Designing a minibinder against a scabin-related ADP-ribosyltransferase

The target was a scabin-related ADP-ribosyltransferase from Pseudomonadota, possibly a single domain of it.

Target sequence: MLGRGNLYQFAPNAQSWVDVLGLCNTTFRGDTRGPNIIFKIGFKPKGSSGDLLLHAKDNNIPPSNFVSTSKSREVTEQFETQFGTSDGFVYAIKSRNGIDVNATLGSKSPYPHEAEIAIPNGVSSQDILGATPISKDGKLANYSIINLNRRR

Starting binder sequence: DLQLFRDFMEMMEIMFANAGIPKTREEIRRMAERMMRELERAGVKNVLDYNLFIPPENGDVRLIIRRKQ

Computed backbone of the complex, before any changes:
């Protein structure tokens, strides 16, 4: 492991190489609204506050210009079941301009287990790759729906 | 269509990760190439007229093409 050499000078092992390729940062967000809406309009922020700490501590008070996503699909599934009594969807998002809340706030991050990536100014529908249905009891469907609206 | 090909690759990576099924990048690429060929074979001229679903099947993936209502 150590001393395996530097056959990949910019990615010294397979895990490092995958991490470099994963810099596109796919994150997840749940919503009860379906792809017929979300693939068209994306996720809009609820306000204009740029205060990341208040956003992370006190979701939507004051309403922030951030949309919350998570690196963790499992956390997103838990949020979806907490939000409603109905079936919903887990959306996969390209979060290239997202802010890693834990990395930015460090020890001040209030809920580090959420692995939050905060997206300033919302999530454009062009950044949504697809959706996977999830039942109200947290069961993820075994199929996914491709967002064809992000072409062009 | 490079954008659709890349989207197939990434959504399949997510799908197989969700299912706990390891896939190499080359396997994902070959599956995405097949998805593109299946779209051509189905005569899909304007993908915006359709919904595309990718269920897993026996460690592989299916493409289901349904016309929008």
């Amino acid at each position: 492991m150590l001393g395996r050499g530097n056959l990949y000078q910019f990615a010294p092992n397979a895990q490092s190489w995958v991490d470099v390729l994963g810099l596109c940062n796919t994150t997840f967000r749940g919503d009860t609204r379906g792809p017929n809406i979300i693939f068209k309009i994306g996720f809009k922020p609820k306000g204009s506050s740029g205060d990341l700490l208040l956003h992370a501590k006190d979701n939507n008070i004051p309403p922030s210009n951030f949309v919350s996503t998570s690196k963790s699909r499992e956390v997103t599934e838990q949020f979806e079941t907490q939000f409603g009594t109905s079936d919903g969807f887990v959306y996969a998002i390209k979060s290239r301009n997202g802010i890693d809340v834990n990395a930015t706030l460090g020890s001040k991050s209030p809920y580090p287990h959420e692995a939050e990536i905060a997206i300033p100014n919302g999530v454009s529908s062009q950044d949504i790759l697809g959706a996977t249905p999830i039942s109200k009891d947290g069961k993820l469907a075994n199929y996914s729906i491709i967002n064809l609206n992000r072409r062009r | 269509d490079l954008q659709l090909f890349r989207d197939f690759m990434e959504m399949m990576e997510i799908m197989f990760a969700n299912a706990g099924i390891p896939k190499t990048r080359e396997e994902i690429r070959r599956m995405a190439e097949r998805m593109m060929r299946e779209l051509e074979r189905a005569g899909v001229k304007n993908v915006l007229d359709y919904n595309l679903f990718i269920p897993p099947e026996n460690g592989d993936v299916r493409l289901i093409i349904r016309r929008k209502q």

All structures and binding effects described here were predicted by computer, and none was measured experimentally.

The first candidate carried E10D, which shortened an acidic side chain in the binder's first helix. The starting design had no reliable placement on the target, so its contacts were unknown. The two ranked about level, and the start remained the working design. D10 did form a salt bridge with target K94 and rest against target L129, though without a predicted gain.

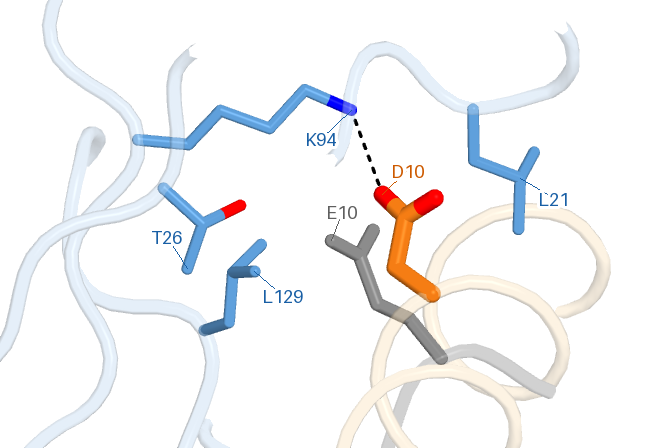
E10D is shown with the old side chain in gray, the new one in orange, and target L21, T26, K94 and L129 in blue. Dashes in these pictures mark polar contacts in a single prediction; a bond that most other predictions lack is treated as absent in the text.

E10Q/L52T/F53L removed the charge at binder position 10 and shrank two hydrophobic residues in the first strand. The combination was predicted to be harmless but no improvement, and was set aside. Its placement remained uncertain.

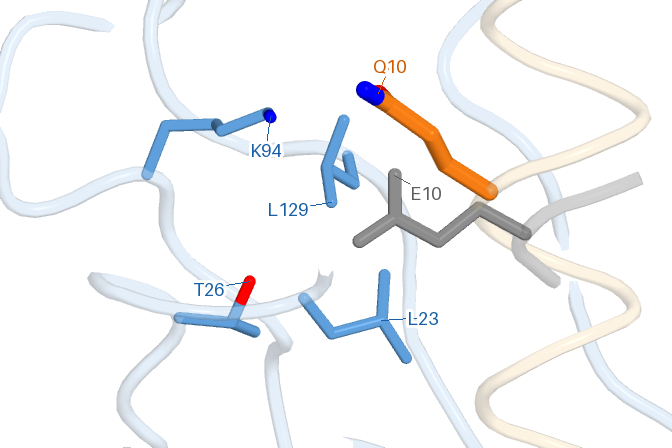
E10Q is shown with target L23, T26, K94 and L129.

N18L exchanged a polar amide in the binder's first helix for a hydrophobic side chain. It ranked worse than the start. Neither design had a dependable pose, so contacts could not explain why.

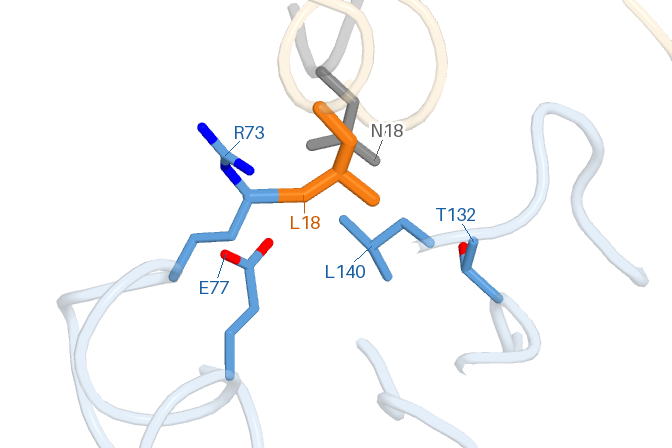
N18L appears beside target R73, E77, T132 and L140.

R25I/L52W/F53L took a positive charge from the binder's second helix and moved the strand's aromatic bulk from position 53 to 52. This candidate scored below the start, again without a trustworthy binding position.

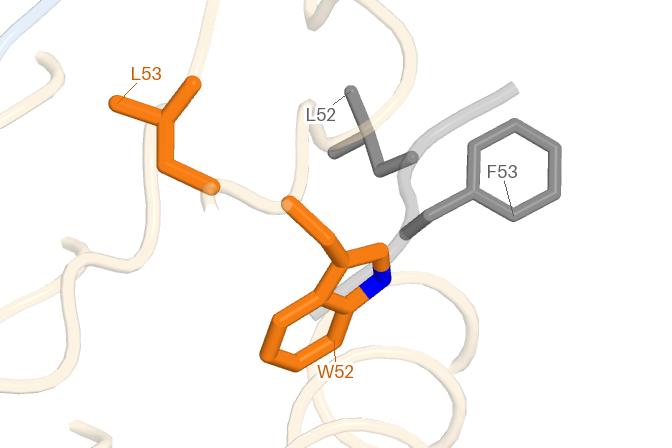
L52W/F53L is shown with the old binder laid onto the new pose and no target residue near enough to draw.

I14W/R25Y/P55N put an aromatic residue in each of these binder helices and replaced a strand proline. Predicted affinity fell. With the interface unresolved, no single change could be blamed.

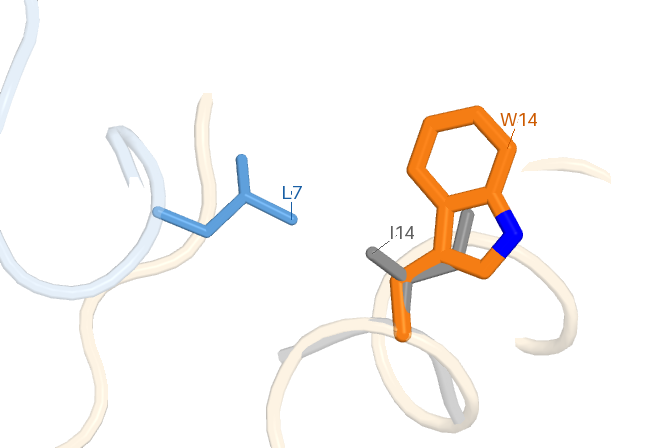
I14W is shown near target L7, with the old binder laid onto the new pose.

M11E/Y50H/F53Y added an acid to the binder's first helix and made two strand rings more polar. The set was predicted to be harmful, and it yielded no reliable contacts to interpret.

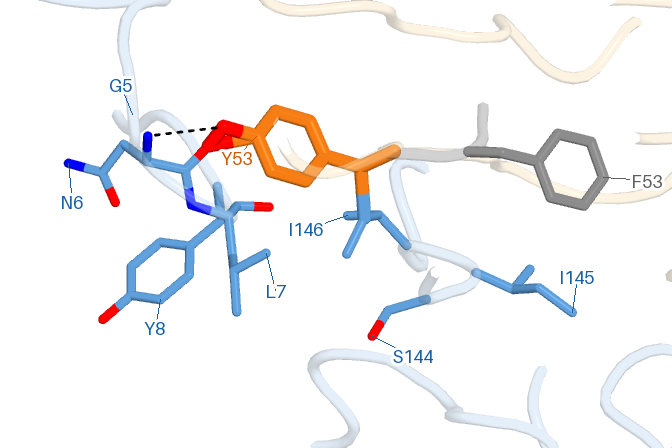
F53Y appears with target G5 to Y8 and S144 to I146.

E10D/E13S/V47I combined the shorter acid with a small polar residue in the same binder helix and a slightly larger hydrophobic one in a loop. It ranked better than the start and became the working design. D10 paired with the positive charge of target K94 and lay against target L23 and L129. Binder S13 met target L21, and binder I47 met target L148. Since E10D alone had been neutral, the gain probably needed at least one of its companions.

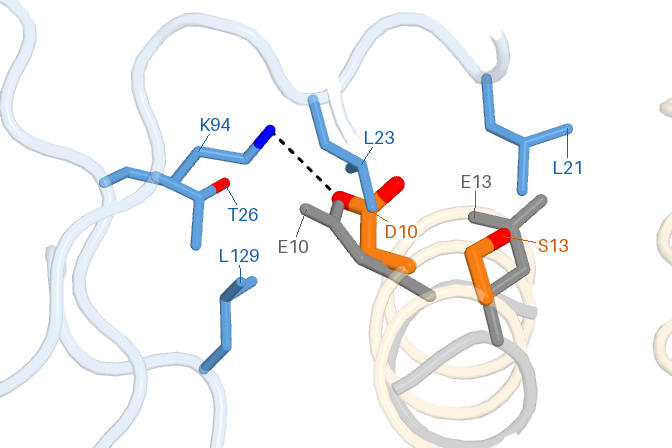
E10D/E13S is shown with target L21, L23, T26, K94 and L129.

L2E placed an acid early in the binder's first helix, where leucine had made no consistent contact with the target. It was predicted to be tolerated, with no gain, and was not kept. E2 also stayed clear of the target, which probably explained the indifference.

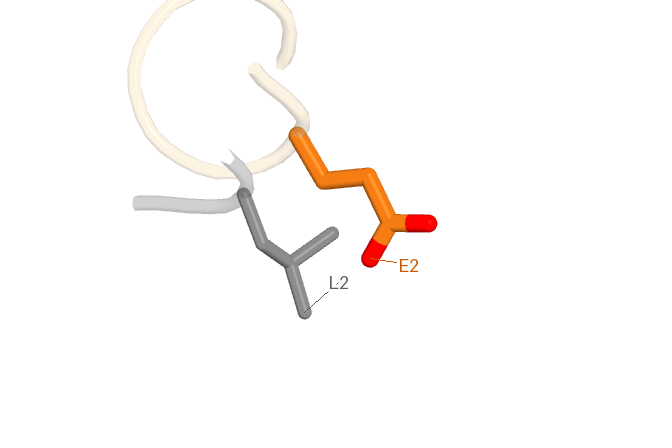
L2E is shown with no target residue close enough to draw.

M12I changed another first-helix residue that had no lasting target contact. Predicted affinity rose, and the change was carried forward. I12 made no steady contact either, so the interface offered no explanation. The stiffer, branched side chain may have improved the binder's internal packing.

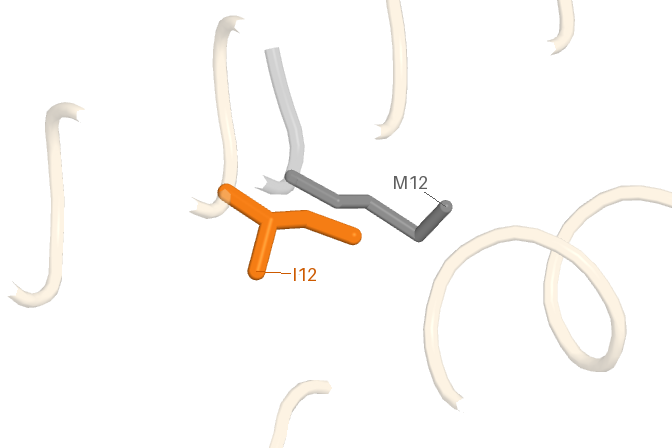
M12I is shown with no target residue in drawing range.

Q3D/L52R/P56K introduced three charges. In the binder's first helix, Q3 had grazed target R150. In its strand, L52 had shared a backbone hydrogen bond with target I146 and nestled against target I146 and L148, while P56 had rested on target N142. The candidate ranked worse, and its pose shifted. D3 formed a salt bridge with target R151 as binder D1 lost its own, R52 moved to target Y143, and K56 found no steady partner. Binder F53 now bonded to the backbone of target S144. Charged residues probably suited this largely hydrophobic stretch poorly, altering how the strands paired.

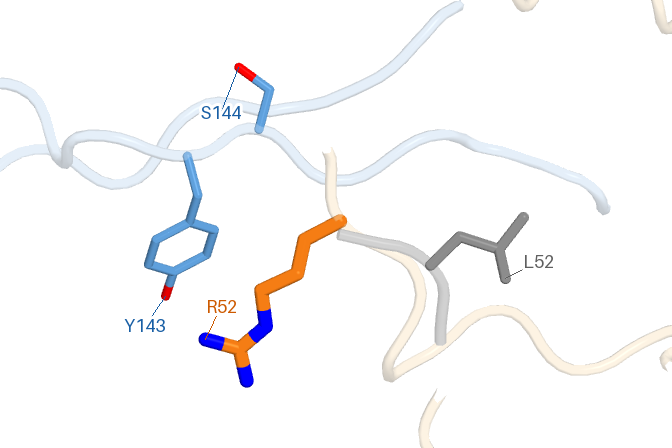
L52R is shown with target Y143 and S144, with the old binder laid onto the new pose.

D7E/M9H/A17S altered the binder's first helix, where D7 had held a salt bridge with target R150 and the other two had no regular contacts. It scored far below the working design and could no longer be placed reliably. The longer acid may have fitted poorly, or histidine and serine may have weakened the helix.

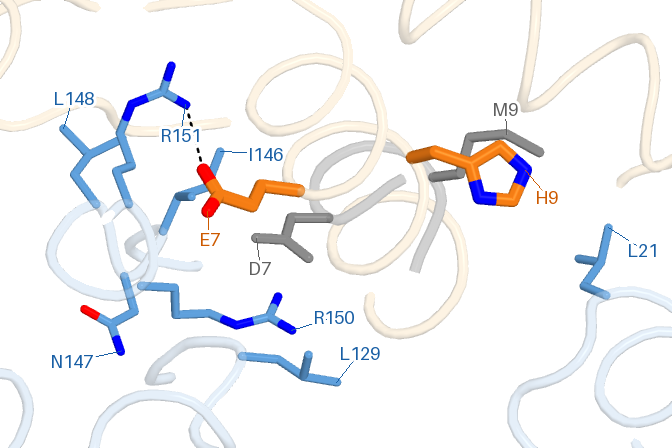
D7E/M9H appears with target residues including L21, L129, R150 and R151.

F8Y added a hydroxyl to a first-helix ring that had leaned on target I146. The change was predicted to be harmful. Y8 kept that contact, but binder L52 lost its packing against I146, while binder L48 reached target N149. The polar hydroxyl likely disturbed a snug hydrophobic cluster.

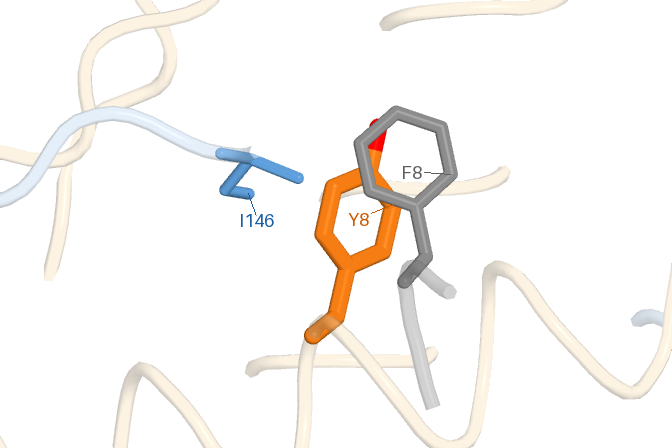
F8Y is shown beside target I146.

D1M/D10E/A17E replaced two of the binder's salt-bridging residues and a helix alanine without steady contacts. D1, at the chain's tip, had paired with target R151, and D10 had engaged target K94 and L129. Predicted affinity fell. E10 retained those partners and added target L23, and E17 only brushed target W17, but M1 made no lasting contact. Losing the R151 bridge was a plausible cause, though it was not tested alone.

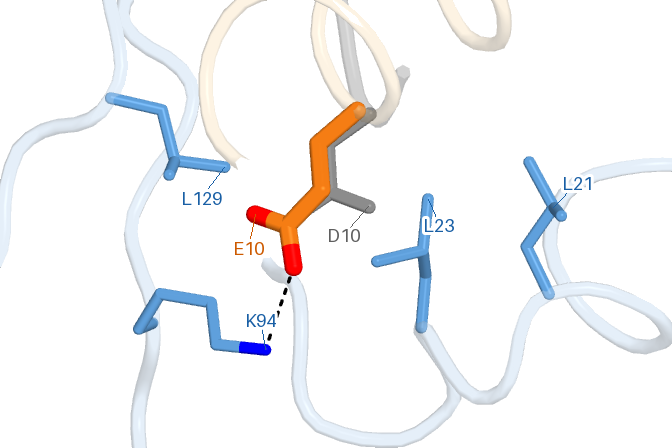
D10E is shown with target L21, L23, K94 and L129.

P55V replaced a binder strand proline that had lightly touched target N142 and Y143. It ranked far better and became the working design. V55 touched the same residues just as lightly, and binder S13 gained contact with target L21, which hardly accounted for so large an effect. The likelier reason lay in the backbone: valine favors extended strands, whereas proline restricts their shape and cannot donate a backbone hydrogen bond.

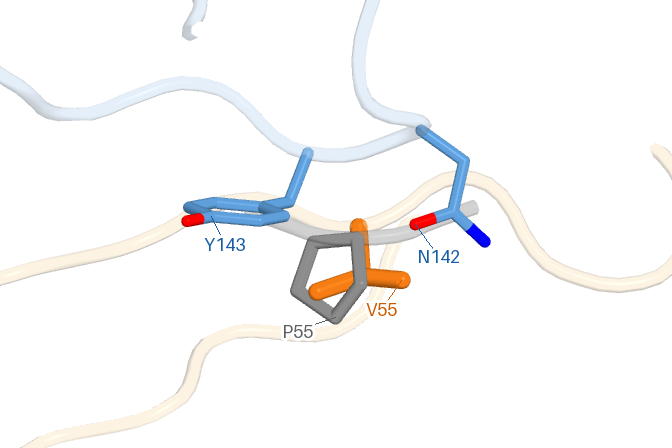
P55V appears beside target N142 and Y143.

L4K put a positive charge in the binder's first helix, where leucine had skimmed target I146 and L148. It was predicted to be severely damaging. K4 had no steady target contact, but so little contact was lost that other causes seemed likely. Leucine may have supported the binder's fold, or lysine may have been repelled by target R150 and R151.

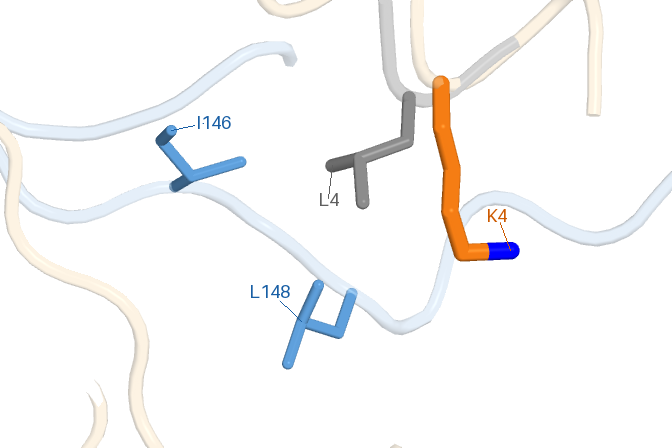
L4K is shown with target I146 and L148.

M11D/I14L/R25G involved both binder helices. M11 had lain against target L129, G130 and I146, and I14 against target L23, T26 and F28, while R25 had just reached target V20, L21 and G22. The candidate ranked far worse. D11 kept only I146, L14 made glancing contacts, and G25 made no steady ones. Placing an acid on a hydrophobic surface was probably costly, although the reshaped side chain at 14 and a helix-loosening glycine could also have contributed.

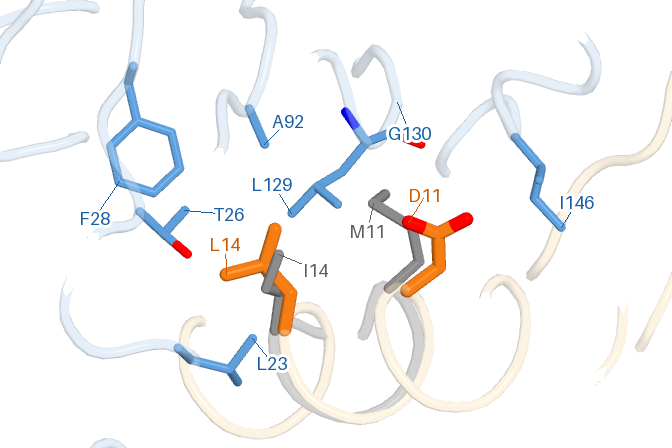
M11D/I14L is shown with target L23, T26, F28, A92, L129, G130 and I146.

K23R/L39P/P56L changed a binder loop lysine that had grazed target L21, a second-helix leucine without steady target contact, and the strand proline resting on target N142. It scored above the working design and was kept. Neither R23 nor P39 engaged the target, but L56 hydrogen-bonded backbone to backbone with N142. Binder M15 gained packing against target Y143 and S144, while binder I47 and I54 lost theirs against target L148 and S144, respectively. Restoring a backbone NH at 56 plausibly extended the strand pairing, though no candidate isolated that change.

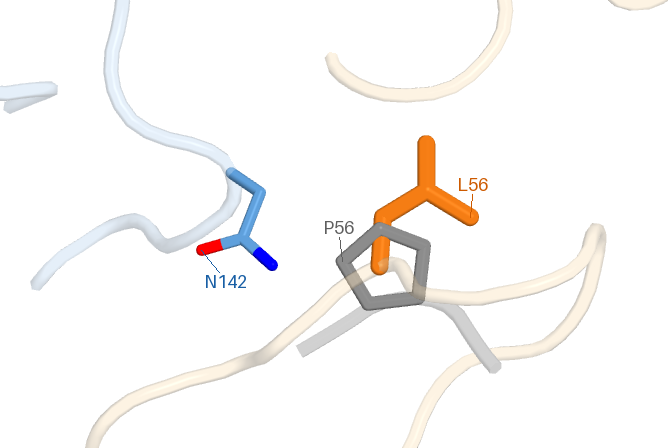
P56L is shown beside target N142.

That candidate was the best overall. It carried E10D/M12I/E13S/K23R/L39P/V47I/P55V/P56L, ranked far better than the start and had a confidently predicted interface.

Final binder sequence: DLQLFRDFMDMISIMFANAGIPRTREEIRRMAERMMREPERAGVKNILDYNLFIVLENGDVRLIIRRKQ

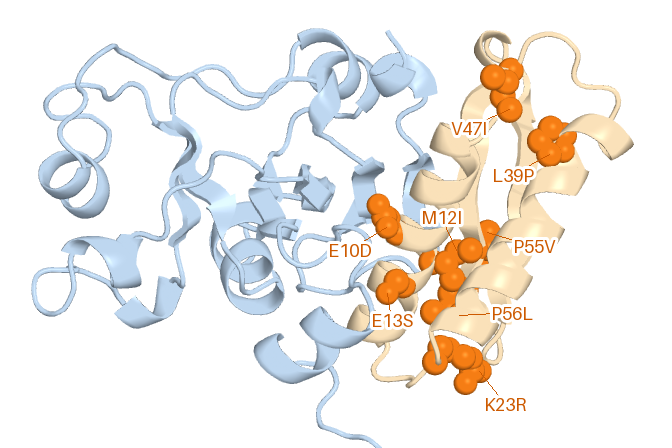
The whole final complex is shown with the target in pale blue, the binder in pale orange and side chains that differ from the start as orange spheres.

The predictions favored a binder that paired a strand with the target, using the backbones of L52, I54 and L56 against target I146, S144 and N142, respectively. Hydrophobic side chains suited binder positions 52 to 55, which covered target Y143, I145, I146 and L148, with binder L48 also meeting L148.

They also favored a helix with a hydrophobic face, where binder F8, M11, I14 and M15 together covered target L23, F28, L129, G130, Y143, S144 and I146, with leucine retained at binder position 4. Around that face, the acids D1, D7 and D10 paired with target R151, R150 and K94, respectively. The binder's small S13 rested on target L23, and its polar N18 hydrogen-bonded to target R73.

The clearest things to avoid, each predicted from a single change, were lysine at binder position 4, tyrosine at 8 and proline at 55. Combined changes argued more tentatively against charges at 11 and 52, proline at 56, and replacing the aspartates at 1 and 7.